A glutamate in a helix of the target, an archaeal Trm112 family protein, sat in the middle of the site, its negative charge within reach of both chains of an antibody Fv. The site extended along that helix, through a short loop into another helix, and across to a nearby strand. All structures and outcomes here were computed by a model, and none was tested experimentally.

Target sequence: MRRSMLDILACPIDKYYPLELIEIDTAEDKIIKENVIKEGILFCSQCSRFYPIIEEIPVMLPDELRDKEKDIQFLQKWQEKIPSKIIKNGNPWHL

Starting antibody: VH: EVQLVESGGGLVQPGGSLRLSCAASGFTFSTNGMTWVRQAPGKGLEWVSYIKYDGDIIYYADSVKGRFTISRDNSKNTLYLQMNSLRAEDTAVYYCARRIYESGLPHQYVWGQGTLVTVSS VL: DIQMTQSPSSLSASVGDRVTITCQASQDVNSLVNWYQQKPGKAPKLLIYDADNLATGVPSRFSGSGSGTDFTFTISSLQPEDIATYYCQQTFKFPRTFGQGTKVEIK

Predicted structure:
């Protein structure tokens, strides 16, 4: 995900803007000469929902389309870098 | 160069207390979680405790819960382990450790050299 | 707590032999298993992270595989400097438990 996408992204549940970006793993794209977020979180401070960025793609789905097992595994994988407010109290689920 | 240096080990009687320190350098301590691992003489590795970078999430092994307290002082780049009510089975080399990864690079895991705690009558 | 059962507890092999060590988790740990090498009197060293990724500076003769509950660590061609004890560790849940270790010796 490019950081500039943050300018146009809102929470898919309550439409809150802007979302908070948590960068976990970034890389330079040699073609565009910019850093891209490979792994990260988009966080809604209004509803406390988190949306994983996996392999540069933000997973911005309503709760009923989310995969709980994959979301929990993502949180566990990155637990040391993800802010405690998300690990302890994030929606739709947390650790 | 990333370095972790443990100190504060020694000989103590059962029921006694020790405070271990782990001095960190060569990385941004305040953005990294820290772990204590111990190894009894001639035995395997035992995970002891973890503290998140902000101190808000802490975990203990059941064997030490209620007796040991992990803490950190980010202004001093130092990790602590307060060990109370020590038992003979707490005799071990104590390591502090930290996972390092940089985006797009293979992971590293840095261990200190360890400090020996001996609990004996 | 997740128990990690490591096999064998010790082995002896010749230089050039393929060495295989297994680790079984008591619960599904996804692929979140690390492998460590520890030489006598030294701190452990990370070799493999997240089941199958080589850590920084680790020779390609070391490899790992597995997911769920069954994990394998392999040394494709044993070298004299590989004499050590090897540990698996699950990193899926706290406490992040270790296997009992496997002592590897040269015949």
């Amino acid at each position: 995900m490019r950081r500039s996408m943050l300018d146009i992204l809102a929470c898919p549940i309550d439409k809150y803007y802007p979302l908070e970006l948590i960068e976990i793993d970034t890389a330079e794209d040699k073609i565009i000469k910019e850093n891209v977020i490979k792994e990260g979180i988009l966080f809604c401070s209004q509803c406390s929902r988190f949306y994983p960025i996996i392999e540069e793609i933000p997973v911005m789905l309503p709760d009923e389309l989310r995969d709980k097992e994959k979301d929990i595994q993502f949180l566990q994988k990155w637990q040391e870098k993800i802010p405690s407010k998300i690990i302890k109290n994030g929606n739709p689920w947390h650790l | 160069e990333v370095q972790l240096v443990e100190s504060g080990g020694g000989l103590v009687q059962p029921g006694g207390s020790l405070r271990l320190s782990c001095a960190a350098s060569g990385f941004t301590f305040s953005t990294n979680g820290m772990t204590w691992v111990r190894q009894a003489p001639g035995k395997g590795l035992e995970w002891v405790s973890y503290i998140k970078y902000d101190g808000d999430i802490i975990y203990y092994a059941d064997s030490v819960k209620g007796r040991f307290t992990i803490s950190r002082d980010n202004s001093k780049n130092t990790l602590y382990l307060q060990m109370n009510s020590l038992r003979a089975e707490d005799t071990a080399v104590y390591y502090c450790a930290r996972r390092i990864y940089e985006s797009g690079l293979p992971h590293q895991y840095v261990w200190g050299q360890g400090t020996l705690v001996t609990v004996s009558s | 707590d997740i128990q990690m059962t490591q096999s064998p507890s010790s082995l002896s092999a010749s230089v050039g032999d393929r060495v295989t060590i297994t680790c079984q988790a008591s619960q599904d740990v996804n692929s979140l298993v690390n492998w460590y090498q520890q030489k006598p009197g030294k701190a452990p060293k990370l070799l493999i992270y997240d089941a199958d990724n080589l850590a920084t500076g680790v020779p390609s003769r070391f490899s790992g595989s597995g997911s769920g509950t069954d994990f394998t660590f392999t040394i494709s061609s044993l070298q004299p400097e590989d004499i050590a004890t090897y540990y698996c560790q699950q990193t899926f849940k706290f406490p992040r438990t270790f296997g009992q270790g496997t002592k590897v010796e040269i015949k």

Numbering runs sequentially along each chain. Antibody residues are marked heavy or light, and all others belong to the target. The central glutamate, Glu80, formed a salt bridge with light Arg96. The starting antibody served as the current lead until a candidate surpassed it.

The first candidate carried heavy Gly104Ala, in CDR-H3, where the glycine only grazed Asp25 and Thr26. The replacement left the predicted hold on the target far looser. The model could not place the antibody with confidence. An added methyl group may have disturbed the loop, but the contacts did not explain so large a loss.

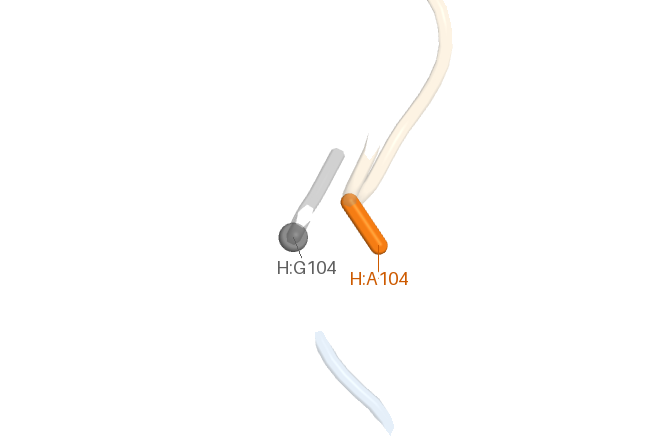
Heavy Gly104Ala, with no target residue near enough to draw; in the close-ups, old side chains are gray, new ones orange and target residues blue. Here and below, any dashes link polar atoms that lie close in one sampled model; the discussion ignores those that don't recur across predictions.

Light Phe94Pro, in CDR-L3, replaced a ring that rested against Gln79. Binding was expected to be much weaker than the current lead's. No reliable complex emerged. Proline offers less surface and constrains the backbone, and either could have mattered.

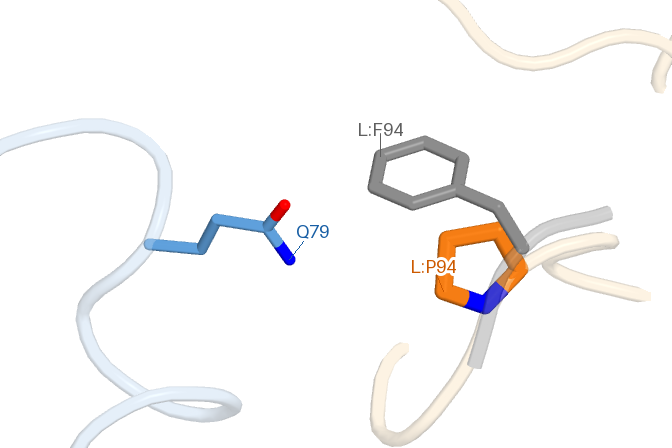
Light Phe94Pro beside Gln79.

The next candidate combined heavy Asp54Gln, at a CDR-H2 residue hydrogen-bonded to Ser84, with heavy Gly104Thr, at the glycine near Asp25 and Thr26. Predicted affinity stayed about where it was, and neither replacement was kept. The glutamine bonded to both the side chain and backbone of Ser84, and heavy Asp56 gained a bond to that serine. The threonine made no lasting contact, while heavy Ser103 lost its touch on Asp25 and its bond to the Thr26 backbone. Gains and losses may have cancelled, and glycine was evidently not indispensable at heavy 104.

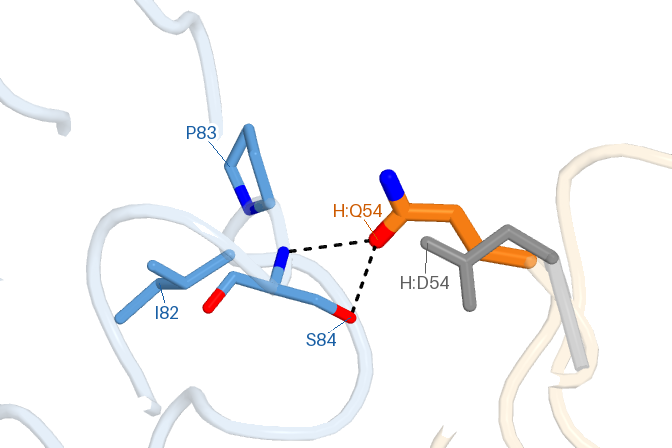
Heavy Asp54Gln with Ile82, Pro83 and Ser84.

Light Phe94Gln put a polar side chain in place of the ring against Gln79. In the model, this greatly hindered binding, and the antibody's position became uncertain. Since flexible glutamine fared as poorly as proline, the missing aromatic surface was the likelier cause in both cases.

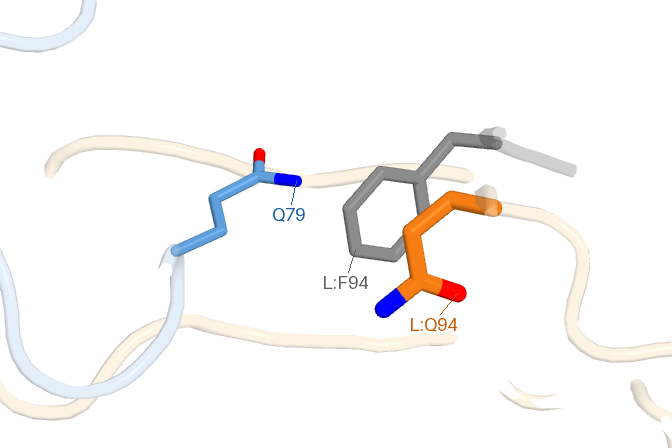
Light Phe94Gln beside Gln79.

Heavy Tyr50Phe removed the hydroxyl from a CDR-H2 ring lying against Glu80. This form was predicted to grip the target far less tightly, and it yielded no dependable arrangement. The hydroxyl may have suited the polar surroundings of the glutamate, although the tyrosine had shown no hydrogen bond to the target.

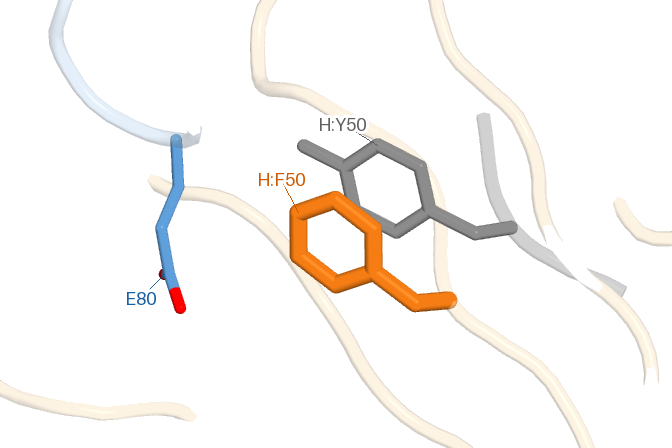
Heavy Tyr50Phe beside Glu80.

Heavy Gly33Asp and heavy Ser103Ile came together. The glycine, in CDR-H1, brushed Glu80, while the serine lay against Asp25 and Thr26 and bonded to the latter's backbone. The pair left the modelled hold looser, with no trustworthy placement. An acid near Glu80 could have been repelled, and isoleucine has no hydroxyl to offer the strand, but the two effects could not be separated.

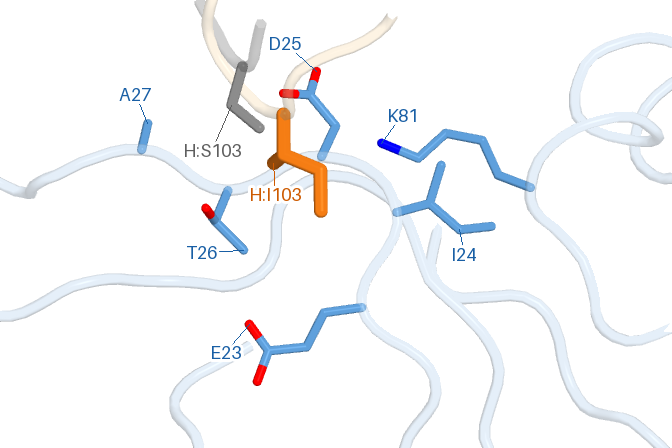
Heavy Ser103Ile, laid onto the earlier design's pose, with nearby target residues including Asp25, Thr26 and Lys81.

Heavy Tyr101Trp enlarged a CDR-H3 ring that leaned on Trp78 and Lys81. Binding was expected to be stronger, and this candidate became the current lead. The tryptophan kept those contacts, reached Glu80, and bonded to Lys81 through its own backbone. The broader ring probably covered more of the surface formed by Trp78 and the hydrocarbon stems of the charged residues.

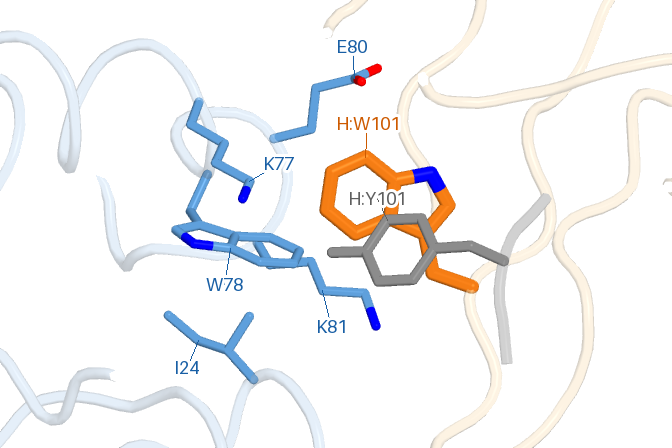
Heavy Tyr101Trp with Trp78, Glu80, Lys81 and their neighbours.

The next candidate paired heavy Lys52His with light Phe92Tyr. In the current lead, the CDR-H2 lysine bonded to the backbone at Gln79 and Ile82, and the CDR-L3 phenylalanine touched Gln73. Predicted affinity rose, and both replacements were carried forward. The histidine retained the Ile82 bond and settled against Glu80, while the tyrosine contacted both Gln73 and Gln76. Heavy Asp54 gained a bond to the Ser84 backbone, though heavy Arg99 lost a salt bridge it had been making with Glu80. Rings with polar groups plausibly suited this polar surface, but neither replacement could be credited alone.

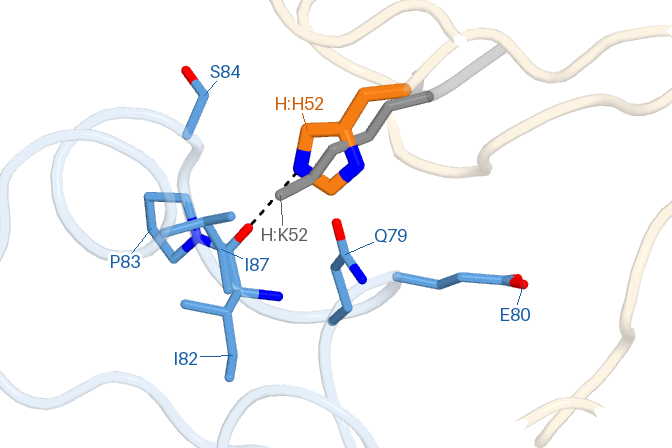
Heavy Lys52His with target residues including Gln79, Glu80, Ile82 and Ser84.

Heavy Ile57Leu shifted the branch point of a CDR-H2 side chain nestled against Ser84, Ile87 and Lys88. It helped predicted binding and joined the current lead. Leucine kept Ile87 and Lys88 and reached Gln79, while heavy His52 took over the contact with Ser84. With size and hydrophobicity essentially unchanged, a better match of shape was the likely reason.

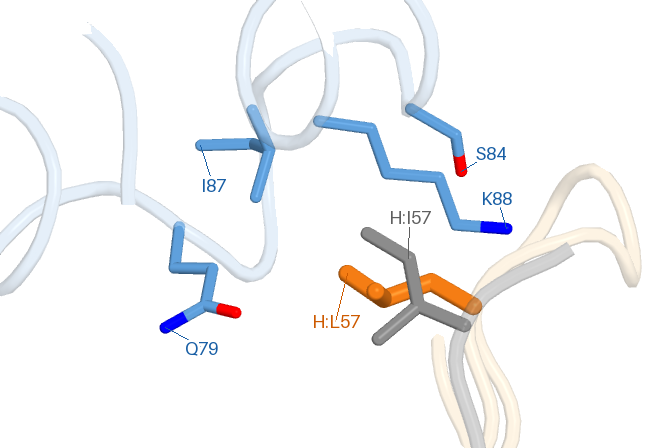
Heavy Ile57Leu among Gln79, Ser84, Ile87 and Lys88.

Heavy Leu57Met substituted an unbranched chain for the leucine spanning Gln79, Ile87 and Lys88. This form gripped less tightly in the model and was set aside. Methionine reached Gln79 and Ile87 but lost Lys88, suggesting that a compact, branched shape filled the space better.

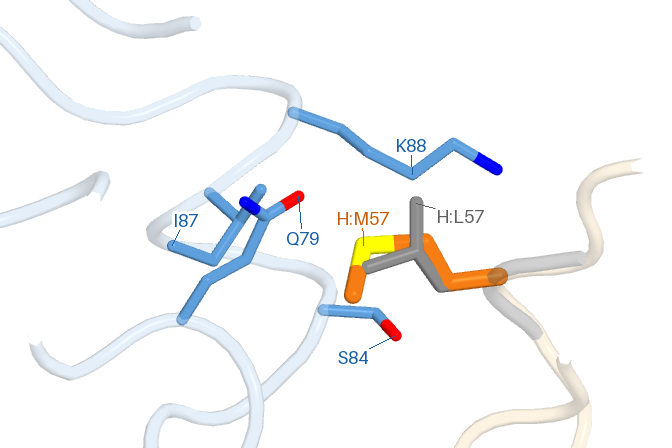
Heavy Leu57Met among Gln79, Ser84, Ile87 and Lys88.

Heavy Tyr53Trp enlarged a CDR-H2 ring that only skimmed the stretch from Glu80 to Pro83. It left the predicted hold much as it was and was not adopted. The tryptophan bonded to the Glu80 backbone and lay against Pro83. These additions may have merely offset the cost of accommodating a bulkier ring.

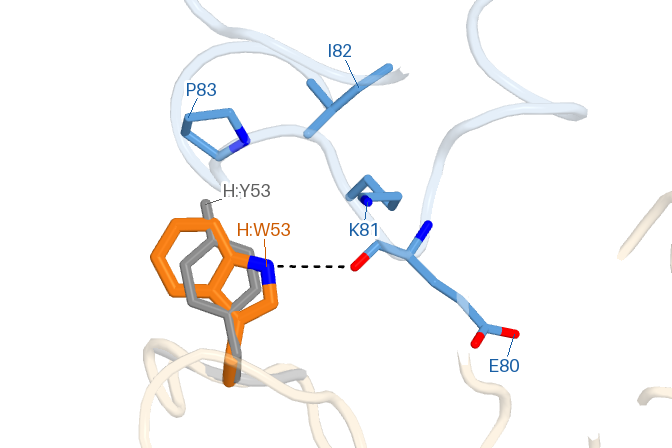
Heavy Tyr53Trp with Glu80, Lys81, Ile82 and Pro83.

Heavy Leu57Asp placed a charge where leucine met Gln79, Ile87 and Lys88. Binding was expected to be weaker than the current lead's. The aspartate bonded to Gln79 and touched Lys88 without forming a salt bridge, and light Tyr92 gained a bond to Gln76. The contact with Ile87 disappeared, however, and the new hydrogen bonds apparently could not repay that hydrophobic loss.

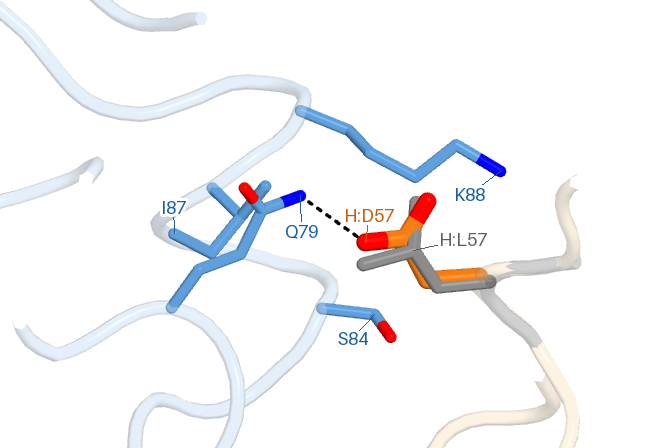
Heavy Leu57Asp among Gln79, Ser84, Ile87 and Lys88.

Light Asn30Leu changed a CDR-L1 residue that had originally bonded to Gln73 but now only brushed it. Predicted affinity rose, making this the current lead. The leucine was just as marginal a neighbour of Gln73, and heavy Ser103 no longer pressed against Thr26. The contacts offered no explanation for the gain.

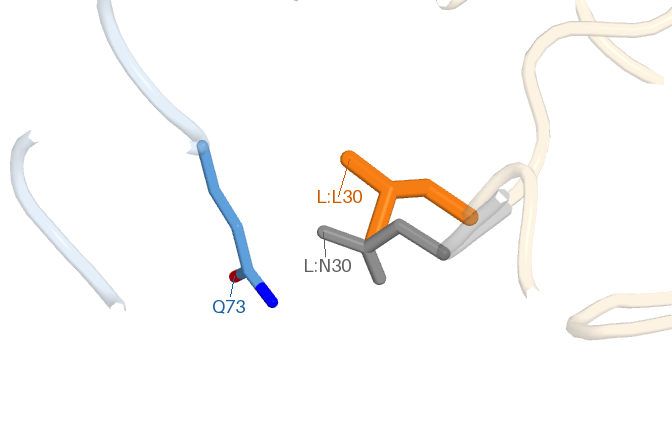
Light Asn30Leu beside Gln73.

Heavy Tyr53Trp was then tried in this updated lead, where the tyrosine still lay lightly along Glu80 to Pro83. It was roughly neutral for predicted binding and was again left out. This time the tryptophan rested on Ile82 and Pro83 without the backbone bond, and heavy Ser103 regained its close contact with Thr26. Different contacts with the same outcome suggested that extra bulk here contributed little.

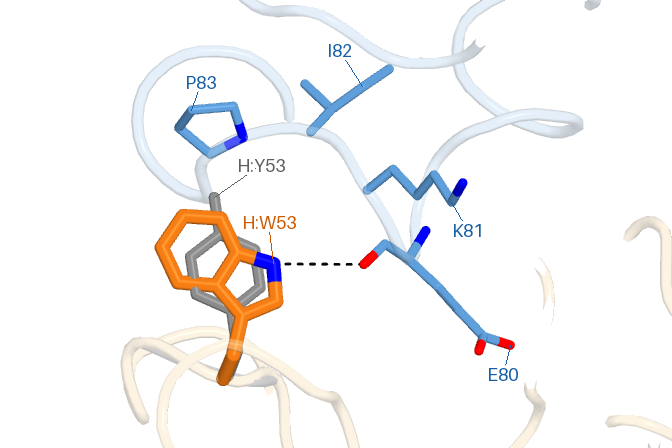
Heavy Tyr53Trp in the updated lead, with Glu80, Lys81, Ile82 and Pro83.

Heavy His52Asp replaced the ring that touched Glu80 and Ser84 and bonded to the Ile82 backbone. This form was predicted to grip far less tightly. The aspartate scarcely reached Ser84, heavy Asp54 lost its bonds to that serine, and light Phe94 lost a contact with Glu80. Only heavy Asp56 gained a bond, to Ser84. Unlike lysine or histidine, ionized aspartate cannot donate a hydrogen bond to a backbone carbonyl, and it was probably also repelled by Glu80.

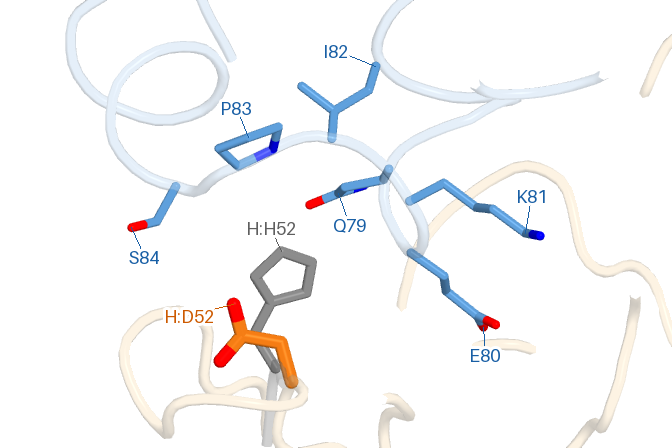
Heavy His52Asp with target residues including Glu80, Ile82 and Ser84.

Heavy His107Asp altered a CDR-H3 residue with no persistent target contact. The modelled hold was about the same, and the histidine stayed. The aspartate also remained clear of the target, although heavy Trp101 lost its touch on Glu80. An acid was presumably tolerated here because it lay outside the interface.

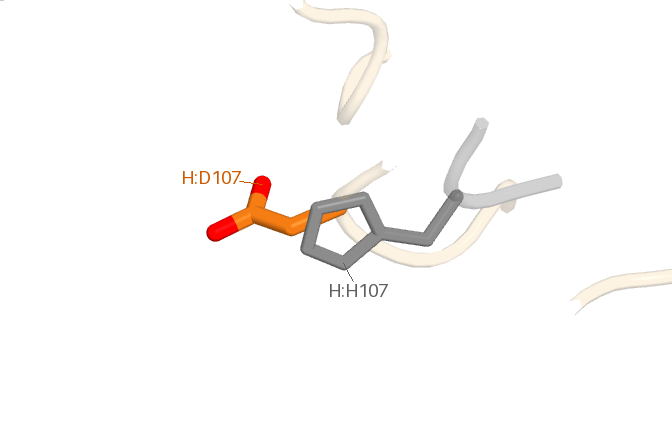
Heavy His107Asp, with no target residue near enough to draw.

Heavy Gly104Ala was combined with light Leu32Phe. The glycine now had no regular target contact, and the CDR-L1 leucine lay against Lys77. Binding was expected to be weaker, so neither was kept. The phenylalanine still met Lys77 and the alanine made no lasting contact. Heavy Trp101 lost its bond to Lys81, heavy Ser103 its bond to the Thr26 backbone, and light Tyr92 its contact with Gln73. The alanine was suspect, given its earlier result alone, but the larger ring could also have displaced its neighbours.

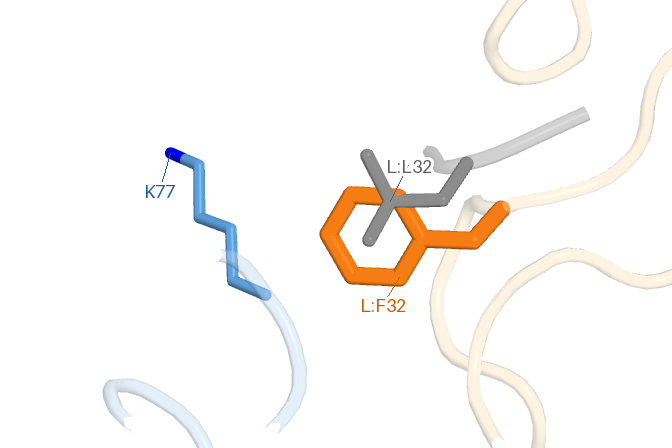
Light Leu32Phe beside Lys77.

The best design overall carried heavy Lys52His, Ile57Leu and Tyr101Trp with light Asn30Leu and Phe92Tyr. Its predicted binding was far stronger than the starting antibody's, and the model was confident of its interface.

Final antibody: VH: EVQLVESGGGLVQPGGSLRLSCAASGFTFSTNGMTWVRQAPGKGLEWVSYIHYDGDLIYYADSVKGRFTISRDNSKNTLYLQMNSLRAEDTAVYYCARRIWESGLPHQYVWGQGTLVTVSS VL: DIQMTQSPSSLSASVGDRVTITCQASQDVLSLVNWYQQKPGKAPKLLIYDADNLATGVPSRFSGSGSGTDFTFTISSLQPEDIATYYCQQTYKFPRTFGQGTKVEIK

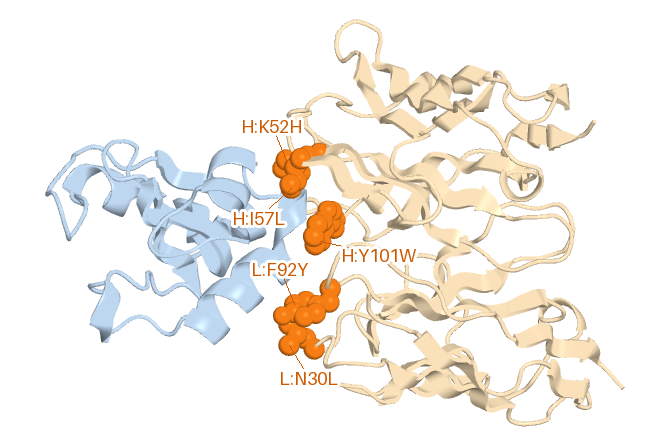
The whole final complex, with the target pale blue, the antibody pale orange and side chains that differ from the start shown as orange spheres.

Taken together, the predictions favored surrounding Gln79 and Glu80 with rings: tyrosine at heavy 50, phenylalanine at light 94, and tryptophan at heavy 101, which also covered Trp78 and Lys81. Light Arg96 supplied the opposite charge to Glu80 and heavy Tyr59 bonded to Gln79, though neither was varied. Heavy 52 appeared to need a hydrogen-bond donor for the Ile82 backbone, with histidine favored in the company of light Tyr92. Heavy 57 did best with a branched hydrophobic side chain, especially leucine, against Ile87 and Lys88. At the edges, polar heavy Asp54 and Ser103 engaged Ser84 and the strand, and leucine was preferred at light 30 for unclear reasons.

The predictions disfavored an acid close to Glu80, loss of the heavy Tyr50 hydroxyl or the light Phe94 ring, methionine or aspartate at heavy 57, and alanine at heavy 104. Added bulk at heavy 53 brought new contacts without any predicted gain.